# Designing a minibinder for a viral tail protein

The target is a tail protein from a viral metagenome, possibly just one domain of it.

Target sequence: MASGRPDWYSSVAMHGKHNNDYITVNVDELGNMLAKIQGLFGATLKTIAVDTNGIMKANLAVQDLDYLNILSEGVGDVIATSNYGGNGIVVVHTVNPGKTLYLGLLIATLYINIAGNYWVGVRDDGAVEQYHFLKGTSAVGQPTQVIAIPFSPVLKIGEDWDISLWSNDASLLINAFVFGYEK

Starting binder sequence: SKEEDEAYKKKFAEELKKQFKDKPGAKVELLEGGVRLIQTDPKGNQEVTTFKIKDRKVYFESFEFIEKEELQ

The two are predicted to dock like this:
């Protein structure tokens, strides 16, 4: 049986890592990647579903009482804020002087339907990138993505550090919501 | 207690209103046992975040992204 590919055509297979193994990513008969978007709950992976319109509906039910344990009387100042933008750095929240942020939840809405680069992450008190919650590249026609990242235990971020977002294009936009407390 | 949770719900809702008062299209709604934050992006889509209040704590319950076309 003759292949439809010329001799100079190379075939590549994308792989995902599972434990210490690499697993080939499947595609359907039209060449679309067959991948499940999964969230981690404890040690269990759960597949995130979309409705018939492609809208992701997630209910991240929290069964661990220390998960997102953000407000109790006398704990500290509530931080619940967002910012929206792209084409450069946009600061979502700067940890107040003398405080530590105990970050419980980050929700990022990614409008990534053009080719480009983006991240959501943490910068130190000198505005130097330290780490990213999200970082990636986008392509033309990519649908809007929503990613919710709960932190259990809460993530500590020190005074004058910030949570920021960035993209390299004015049409590559991110809305990032942060929720936690400072004390 | 139920009364303490109701107070926490209202306190949390007021804090959300403060944080979002200068954000166009943002709304905070009180629910039974919870609070809903609705954010509207410049394209008219809504981002709906629901929090649950229990034992004087605030929990993330759900998030929904609703395209403008579905709001009509």
């Amino acid at each position: 049986m003759a292949s439809g590919r010329p001799d100079w055509y190379s075939s590549v297979a994308m792989h995902g890592k599972h434990n210490n193994d690499y697993i080939t990513v499947n595609v359907d008969e039209l060449g679309n990647m067959l991948a499940k978007i999964q969230g981690l709950f404890g040690a269990t992976l759960k597949t995130i579903a979309v409705d018939t319109n492609g809208i992701m509906k997630a209910n991240l039910a929290v069964q661990d009482l220390d998960y997102l344990n953000i407000l109790s009387e006398g704990v500290g100042d509530v931080i619940a804020t967002s910012n929206y933008g792209g084409n450069g750095i946009v600061v979502v929240h700067t940890v107040n002087p003398g405080k530590t942020l105990y970050l419980g939840l980050l929700i990022a809405t990614l409008y990534i339907n053009i080719a480009g680069n983006y991240w959501v992450g943490v910068r130190d008190d000198g505005a130097v990138e330290q780490y990213h919650f999200l970082k990636g590249t986008s392509a033309v026609g990519q649908p809007t993505q929503v990613i919710a990242i709960p932190f259990s235990p809460v993530l500590k971020i020190g005074e004058d550090w910030d949570i920021s977002l960035w993209s390299n294009d004015a049409s590559l936009l991110i809305n990032a919501f942060v929720f936690g407390y400072e004390k | 207690s139920k009364e303490e949770d109701e107070a926490y719900k209202k306190k949390f809702a007021e804090e959300l209103k403060k944080q979002f008062k200068d954000k166009p299209g943002a709304k905070v709604e009180l629910l039974e046992g919870g609070v809903r934050l609705i954010q509207t992006d410049p394209k008219g889509n809504q981002e709906v975040t629901t929090f649950k209040i229990k034992d004087r704590k605030v929990y993330f319950e759900s998030f929904e992204f609703i395209e403008k076309e579905e709001l009509q």

Every structure and every effect on binding described here is a computer prediction, not a measurement.

## The binder's strands and their neighbors

What does Phe51→Pro do in the binder's third strand? It is disfavored by the calculation. Neither this design nor the starting one, which remains the current lead, has a reliable position on the target, so contacts cannot explain the result. Proline lacks a backbone NH and fits poorly within a sheet, so it may weaken the binder's fold.

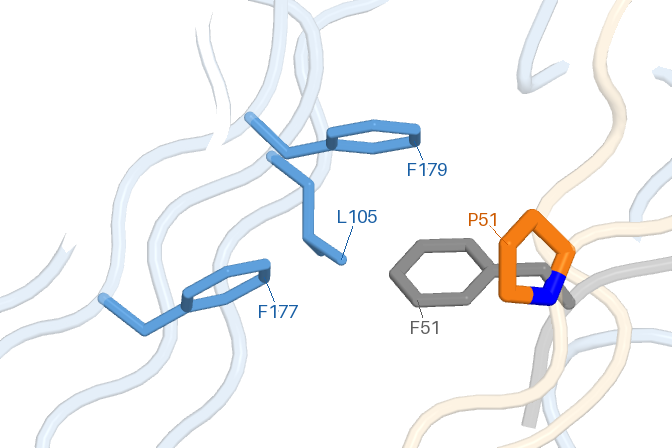
Phe51→Pro with target Leu105, Phe177 and Phe179; close-ups show the old side chain in gray, the new one in orange and target residues in blue. These views use one predicted model apiece and draw its polar contacts as dashes; a bond that most other predictions lack is treated as absent in the text.

How does the binder take Lys23→Ser/Arg56→Lys/Tyr59→Ile, two swaps in loops and one in the fourth strand? The calculation is essentially indifferent. Lysine preserves the charge at 56, serine removes one at 23, and isoleucine replaces a ring with a branched chain. The placement stays uncertain, and none of the swaps is kept.

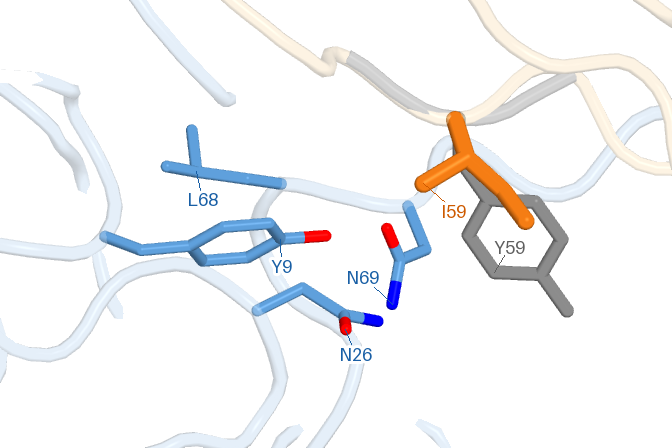
Tyr59→Ile with target Tyr9, Asn26, Leu68 and Asn69, the old binder overlaid on the new pose.

What about Leu16→Tyr/Phe60→Leu/Phe65→Leu, which adds a ring to the helix and takes two from the fourth strand? This design comes out about level with the current lead and is set aside. All three positions stay largely hydrophobic, but without a dependable pose that says little about what the target prefers.

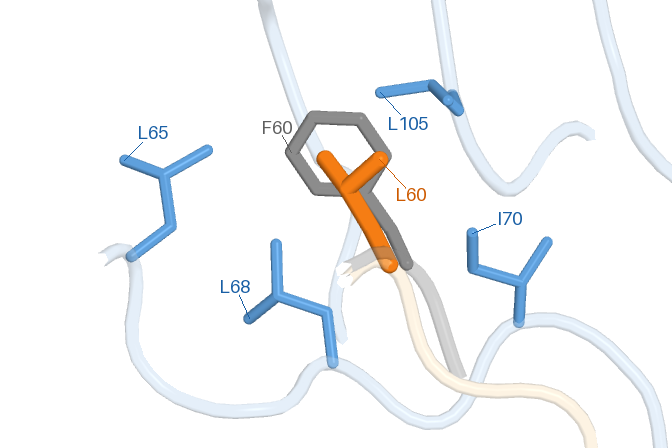
Phe60→Leu with target Leu65, Leu68, Ile70 and Leu105, the old binder overlaid on the new pose.

Does Ser62→Ile, in the same strand, change anything? The calculation sees no real difference. Isoleucine generally suits strands, yet the binder still finds no definite site, and serine stays.

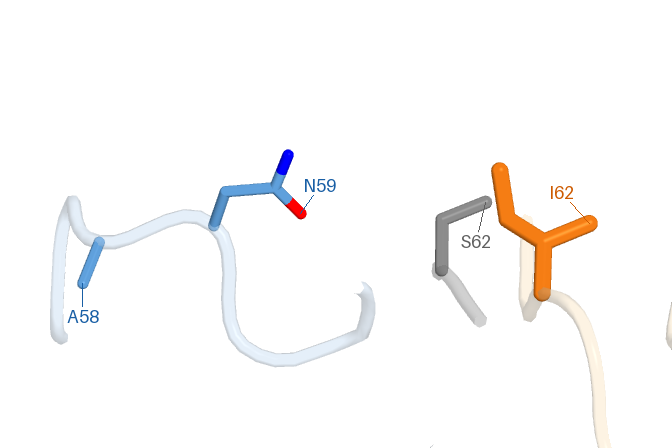
Ser62→Ile with target Ala58 and Asn59.

## The helix and the sheet

What comes of Leu16→Gly/Lys23→Leu/Glu64→Asp, spread across the binder's helix, a loop and the fourth strand? The calculation disfavors the set. There are no trustworthy contacts to consult. Glycine removes a hydrophobic side chain and aspartate is a poorer strand former than glutamate, but no swap can be singled out.

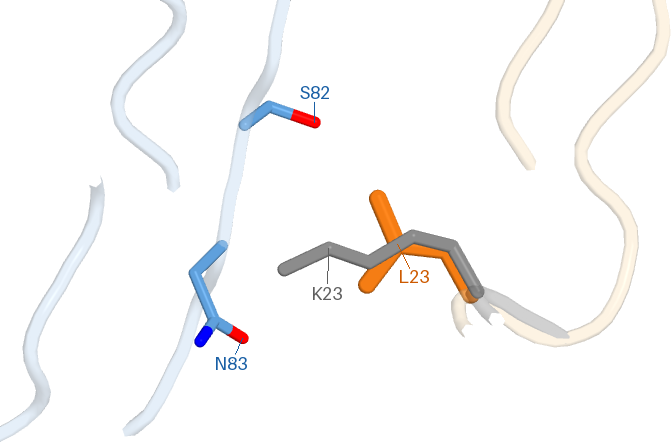
Lys23→Leu with target Ser82 and Asn83, the old binder overlaid on the new pose.

How does Tyr8→Leu/Asn45→Pro/Phe60→Ser fare? It is disfavored against the current lead. The binder loses an aromatic ring from both its helix and its fourth strand, and gains a proline in its third. Any of these could matter, and the unsettled pose cannot distinguish them.

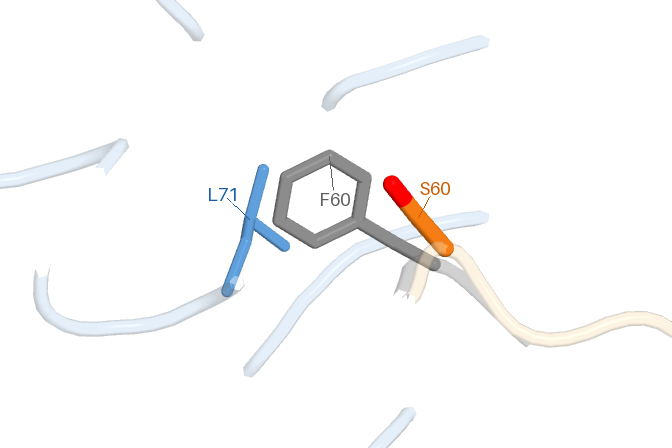
Phe60→Ser with target Leu71, the old binder overlaid on the new pose.

What happens with Gln19→His, late in the binder's helix? The calculation treats it as roughly neutral. One sizable polar side chain replaces another, the docking remains ambiguous, and the swap is dropped.

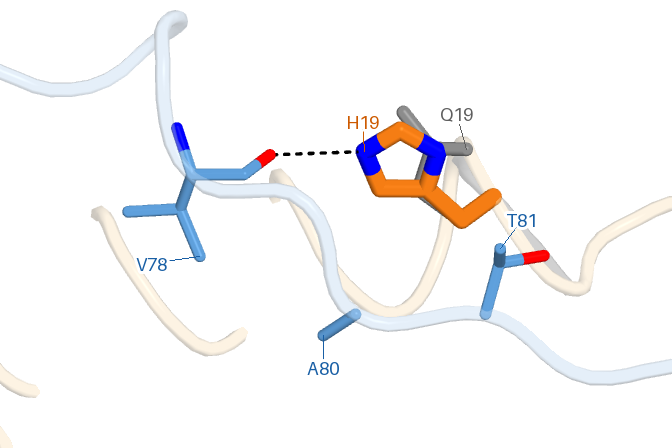
Gln19→His with target Val78, Ala80 and Thr81, the old binder overlaid on the new pose.

And Phe20→Tyr/Glu47→Lys/Phe65→Tyr? Together they are disfavored by the calculation. The design adds hydroxyls to rings in the helix and fourth strand and reverses a charge in the third strand. With no credible pose, the cause remains open.

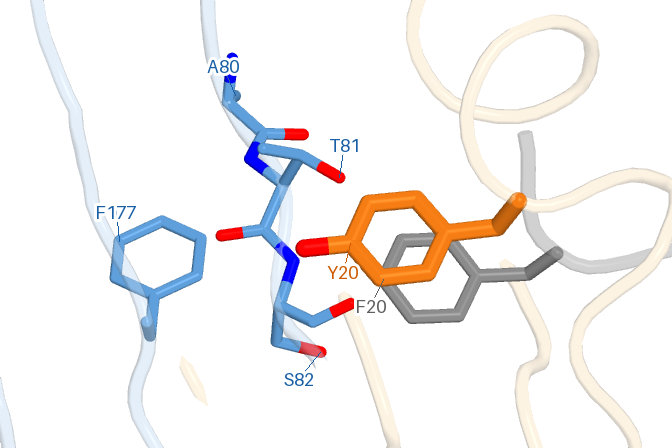
Phe20→Tyr with target Ala80, Thr81, Ser82 and Phe177.

What does the helix make of Gln19→Gly? The calculation strongly favors it, and this design becomes the current lead. The binder now has a well-defined pose, in which Gly19 just grazes Ala80 and Thr81 on a target strand.

So light a contact is unlikely to supply much attraction. More plausibly, glutamine and histidine are both too bulky here, and removing the side chain lets the helix settle against the target. That room seems to be worth glycine's usual cost to helix stability.

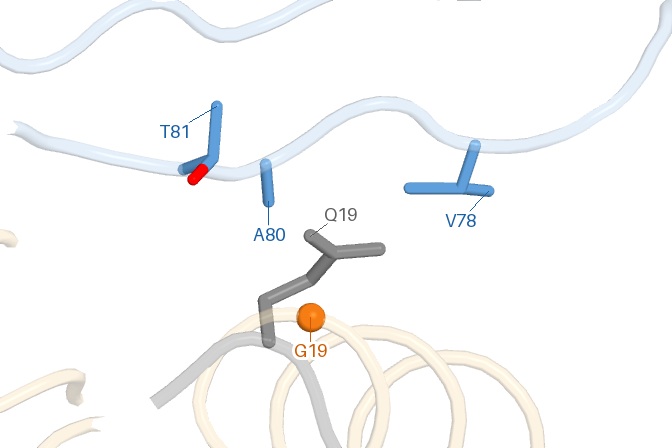
Gln19→Gly with target Val78, Ala80 and Thr81.

## Around the target's Val146, Leu71 and Ser82

What follows from Glu61→Lys/Phe63→Val/Glu70→Asn, in the binder's fourth strand and tail? The combination is favored by the calculation, and all three swaps pass into the current lead. Binder positions 61 and 70 make no lasting target contact before or after. Phe63 rests against target Ile107 and Val146, whereas the smaller Val63 reaches only Val146.

The pose also moves. Binder Tyr8, Lys11 and Phe12 now lie against target Leu71, while Tyr8 and Lys11 let go of target Glu73, and binder Phe20 leaves target Ala80. The gain might come from this reseating or from the binder's reduced negative charge, but no single swap can claim it.

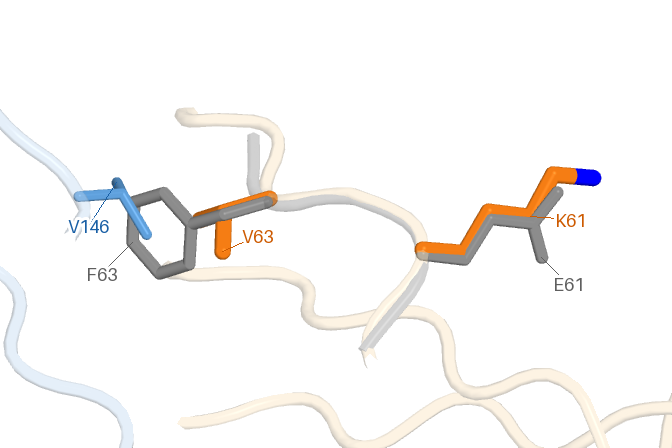
Phe63→Val and Glu61→Lys with target Val146, the old binder overlaid on the new pose.

What is the effect of Tyr8→Val, early in the helix? It is heavily disfavored. The tyrosine lies against target Leu71, but valine only brushes target Asn69. As the binder shifts, its Gln39 loses target Tyr84, and its Asp41 and Pro42 lose target Leu173.

A long aromatic side chain here probably steadies the whole pose, and valine is also a weak helix former. The disfavored design containing Tyr8→Leu fits that reading, though it had other swaps.

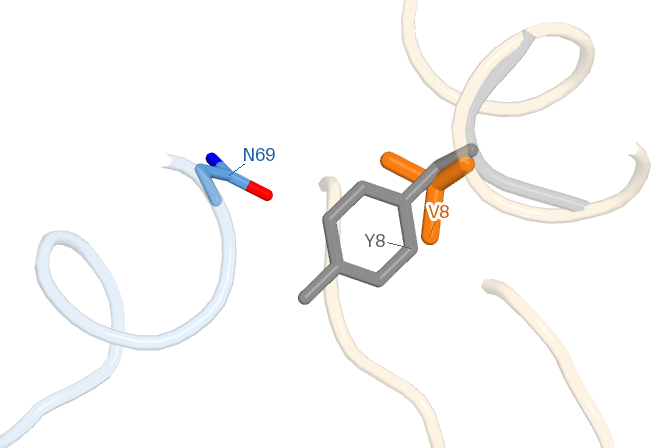
Tyr8→Val with target Asn69, the old binder overlaid on the new pose.

How does Lys23→Leu behave on its own, in the loop after the helix? The calculation disfavors it. Lysine hydrogen-bonds to the backbone of target Ser82 and to target Asn83, while leucine cannot form such bonds with its side chain and hardly meets Ser82. This polar patch appears to want a hydrogen-bond donor.

The pose shifts too: binder Tyr8 and Lys11 trade target Leu71 for Glu73, and binder Leu16 comes off target Phe177. Lys23 stays in the current lead.

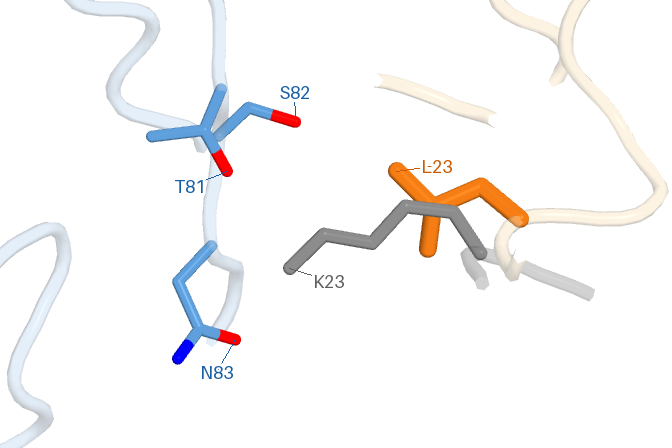
Lys23→Leu with target Thr81, Ser82 and Asn83.

## The face around the target's Phe179

What does Thr49→Ile do in the binder's third strand? It is strongly favored by the calculation and gives the current lead a new residue. Threonine only skims target Ile107, whereas isoleucine nestles against Ile107, Phe177 and Phe179. Both are branched residues suited to strands, but isoleucine replaces the hydroxyl with a larger hydrocarbon group, which likely fills this oily patch better.

In the adjusted pose, binder Tyr8, Lys11 and Phe12 leave target Leu71. Tyr8 lies against target Glu73 and hydrogen-bonds to its backbone, and Lys11 forms a salt bridge with it. Those Glu73 contacts also appear with the disfavored Lys23→Leu, so the new hydrophobic packing is the likelier source of the gain.

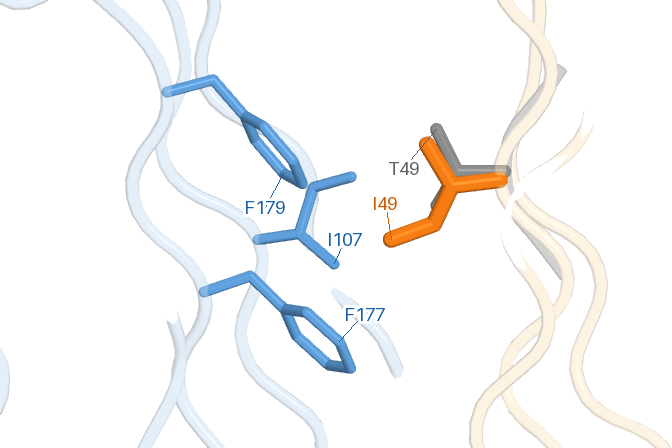
Thr49→Ile with target Ile107, Phe177 and Phe179, the old binder overlaid on the new pose.

How does Lys43→Ser/Phe51→Ile/Glu67→Tyr, in two loops and the third strand, compare? The calculation disfavors it by a wide margin. Binder Lys43 leans on target Tyr111 and binder Phe51 on target Ile70 and Phe179, but neither shorter replacement keeps a stable contact. Binder position 67, previously free, now meets target Lys57 and Ala58 and makes a backbone hydrogen bond to target Asn59.

The binder moves and gains other contacts, including its Leu37 with target Phe177 and its Phe60 with target Leu65. However, its Leu16, Phe20 and Leu37 all lose target Phe179. Uncovering that ring probably outweighs the gains, though the swaps cannot be judged separately.

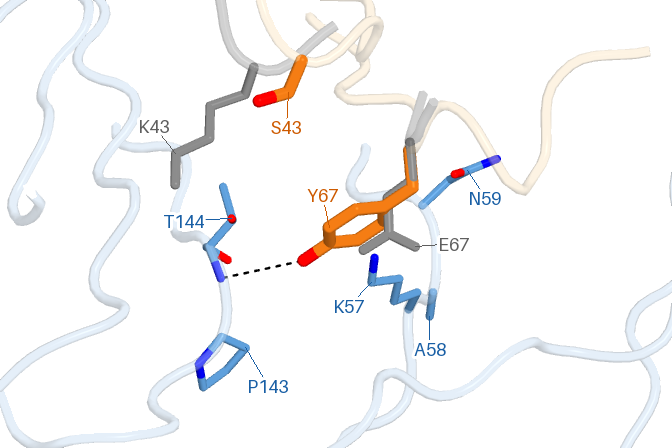
Glu67→Tyr and Lys43→Ser with target Lys57, Ala58, Asn59, Pro143 and Thr144, the old binder overlaid on the new pose.

What about adding just a hydroxyl, with Phe51→Tyr? This swap is disfavored by the calculation. Tyrosine sits against target Ile70 and Phe179 just as phenylalanine does, so the contacts do not explain the drop. One possibility is that the hydroxyl is partly buried without a bonding partner. The current lead keeps Phe51.

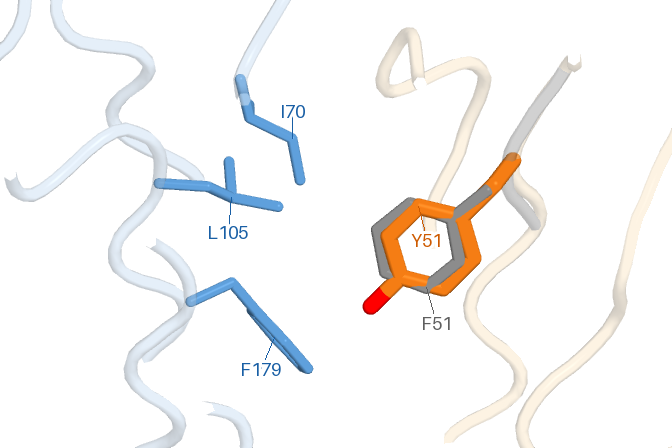
Phe51→Tyr with target Ile70, Leu105 and Phe179.

What happens with Phe51→Tyr/Tyr59→Ile/Phe60→Glu, across the third and fourth strands? The calculation sharply disfavors this design, which has no reliable pose. In the current lead, Phe51 meets target Ile70 and Phe179, and Tyr59 covers target Leu65, Leu68 and Asn69. Binder Phe60 pairs its backbone with target Leu68 and sets its ring against target Leu105, Ile107 and Ala148.

Phe51→Tyr alone costs less and keeps its contacts, so the other swaps probably add to the damage. A glutamate among hydrophobic residues is a natural suspect, but it is never tested alone.

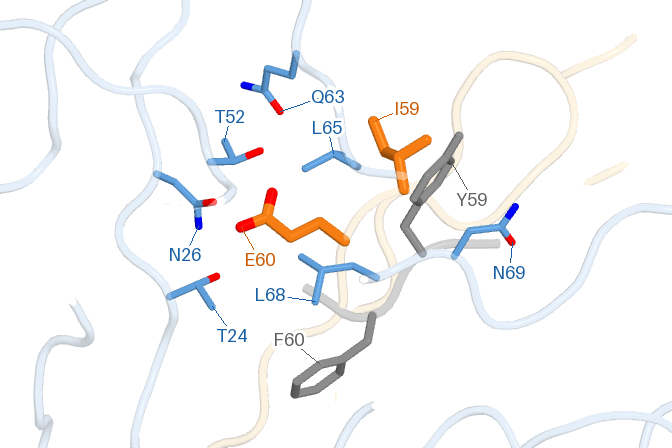
Phe60→Glu and Tyr59→Ile with target Thr24, Asn26, Thr52, Gln63, Leu65, Leu68 and Asn69, the variant overlaid on the earlier design's pose.

## The whole interface

The best design overall carries Gln19→Gly/Thr49→Ile/Glu61→Lys/Phe63→Val/Glu70→Asn. The calculation strongly favors it over the start and predicts its interface with confidence.

Its sequence: SKEEDEAYKKKFAEELKKGFKDKPGAKVELLEGGVRLIQTDPKGNQEVITFKIKDRKVYFKSVEFIEKENLQ

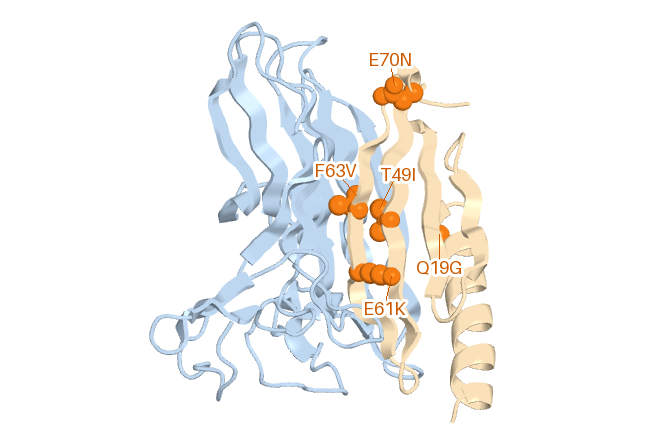
The whole complex, with the target in pale blue, the binder in pale orange and side chains that differ from the start as orange spheres.

The predictions favor a binder that covers the target's hydrophobic sheet around Ile107, Phe177 and Phe179. Binder Leu16, Phe20, Leu37, Ile49 and Phe51 converge on target Phe179, with isoleucine preferred to threonine at 49 and phenylalanine to tyrosine at 51. Binder Phe60, Val63 and Phe65 extend the cover toward target Leu105, Val146 and Tyr111. Binder Val58 and Phe60 also pair backbones with the target's stretch from Leu68 to Leu71, so this region should remain a strand.

Around that core, the modelled interface uses side chains that form polar bonds. Binder Tyr8, Lys11 and Arg56 engage target Glu73, and binder Lys23 bonds to the backbone of target Ser82. Binder Gln39 and Glu47 bond to target Asn175, and binder Asp41 and Asn45 to target Tyr111. Most of these are not tested individually.

Finally, the predictions favor glycine at binder position 19, a large ring at 8 and a hydrogen-bond donor at 23. They argue against bulk facing target Ala80 and Thr81, proline within the third strand, polar groups at the binder's Phe51 and probably Phe60, and peripheral contacts gained at the expense of target Phe179.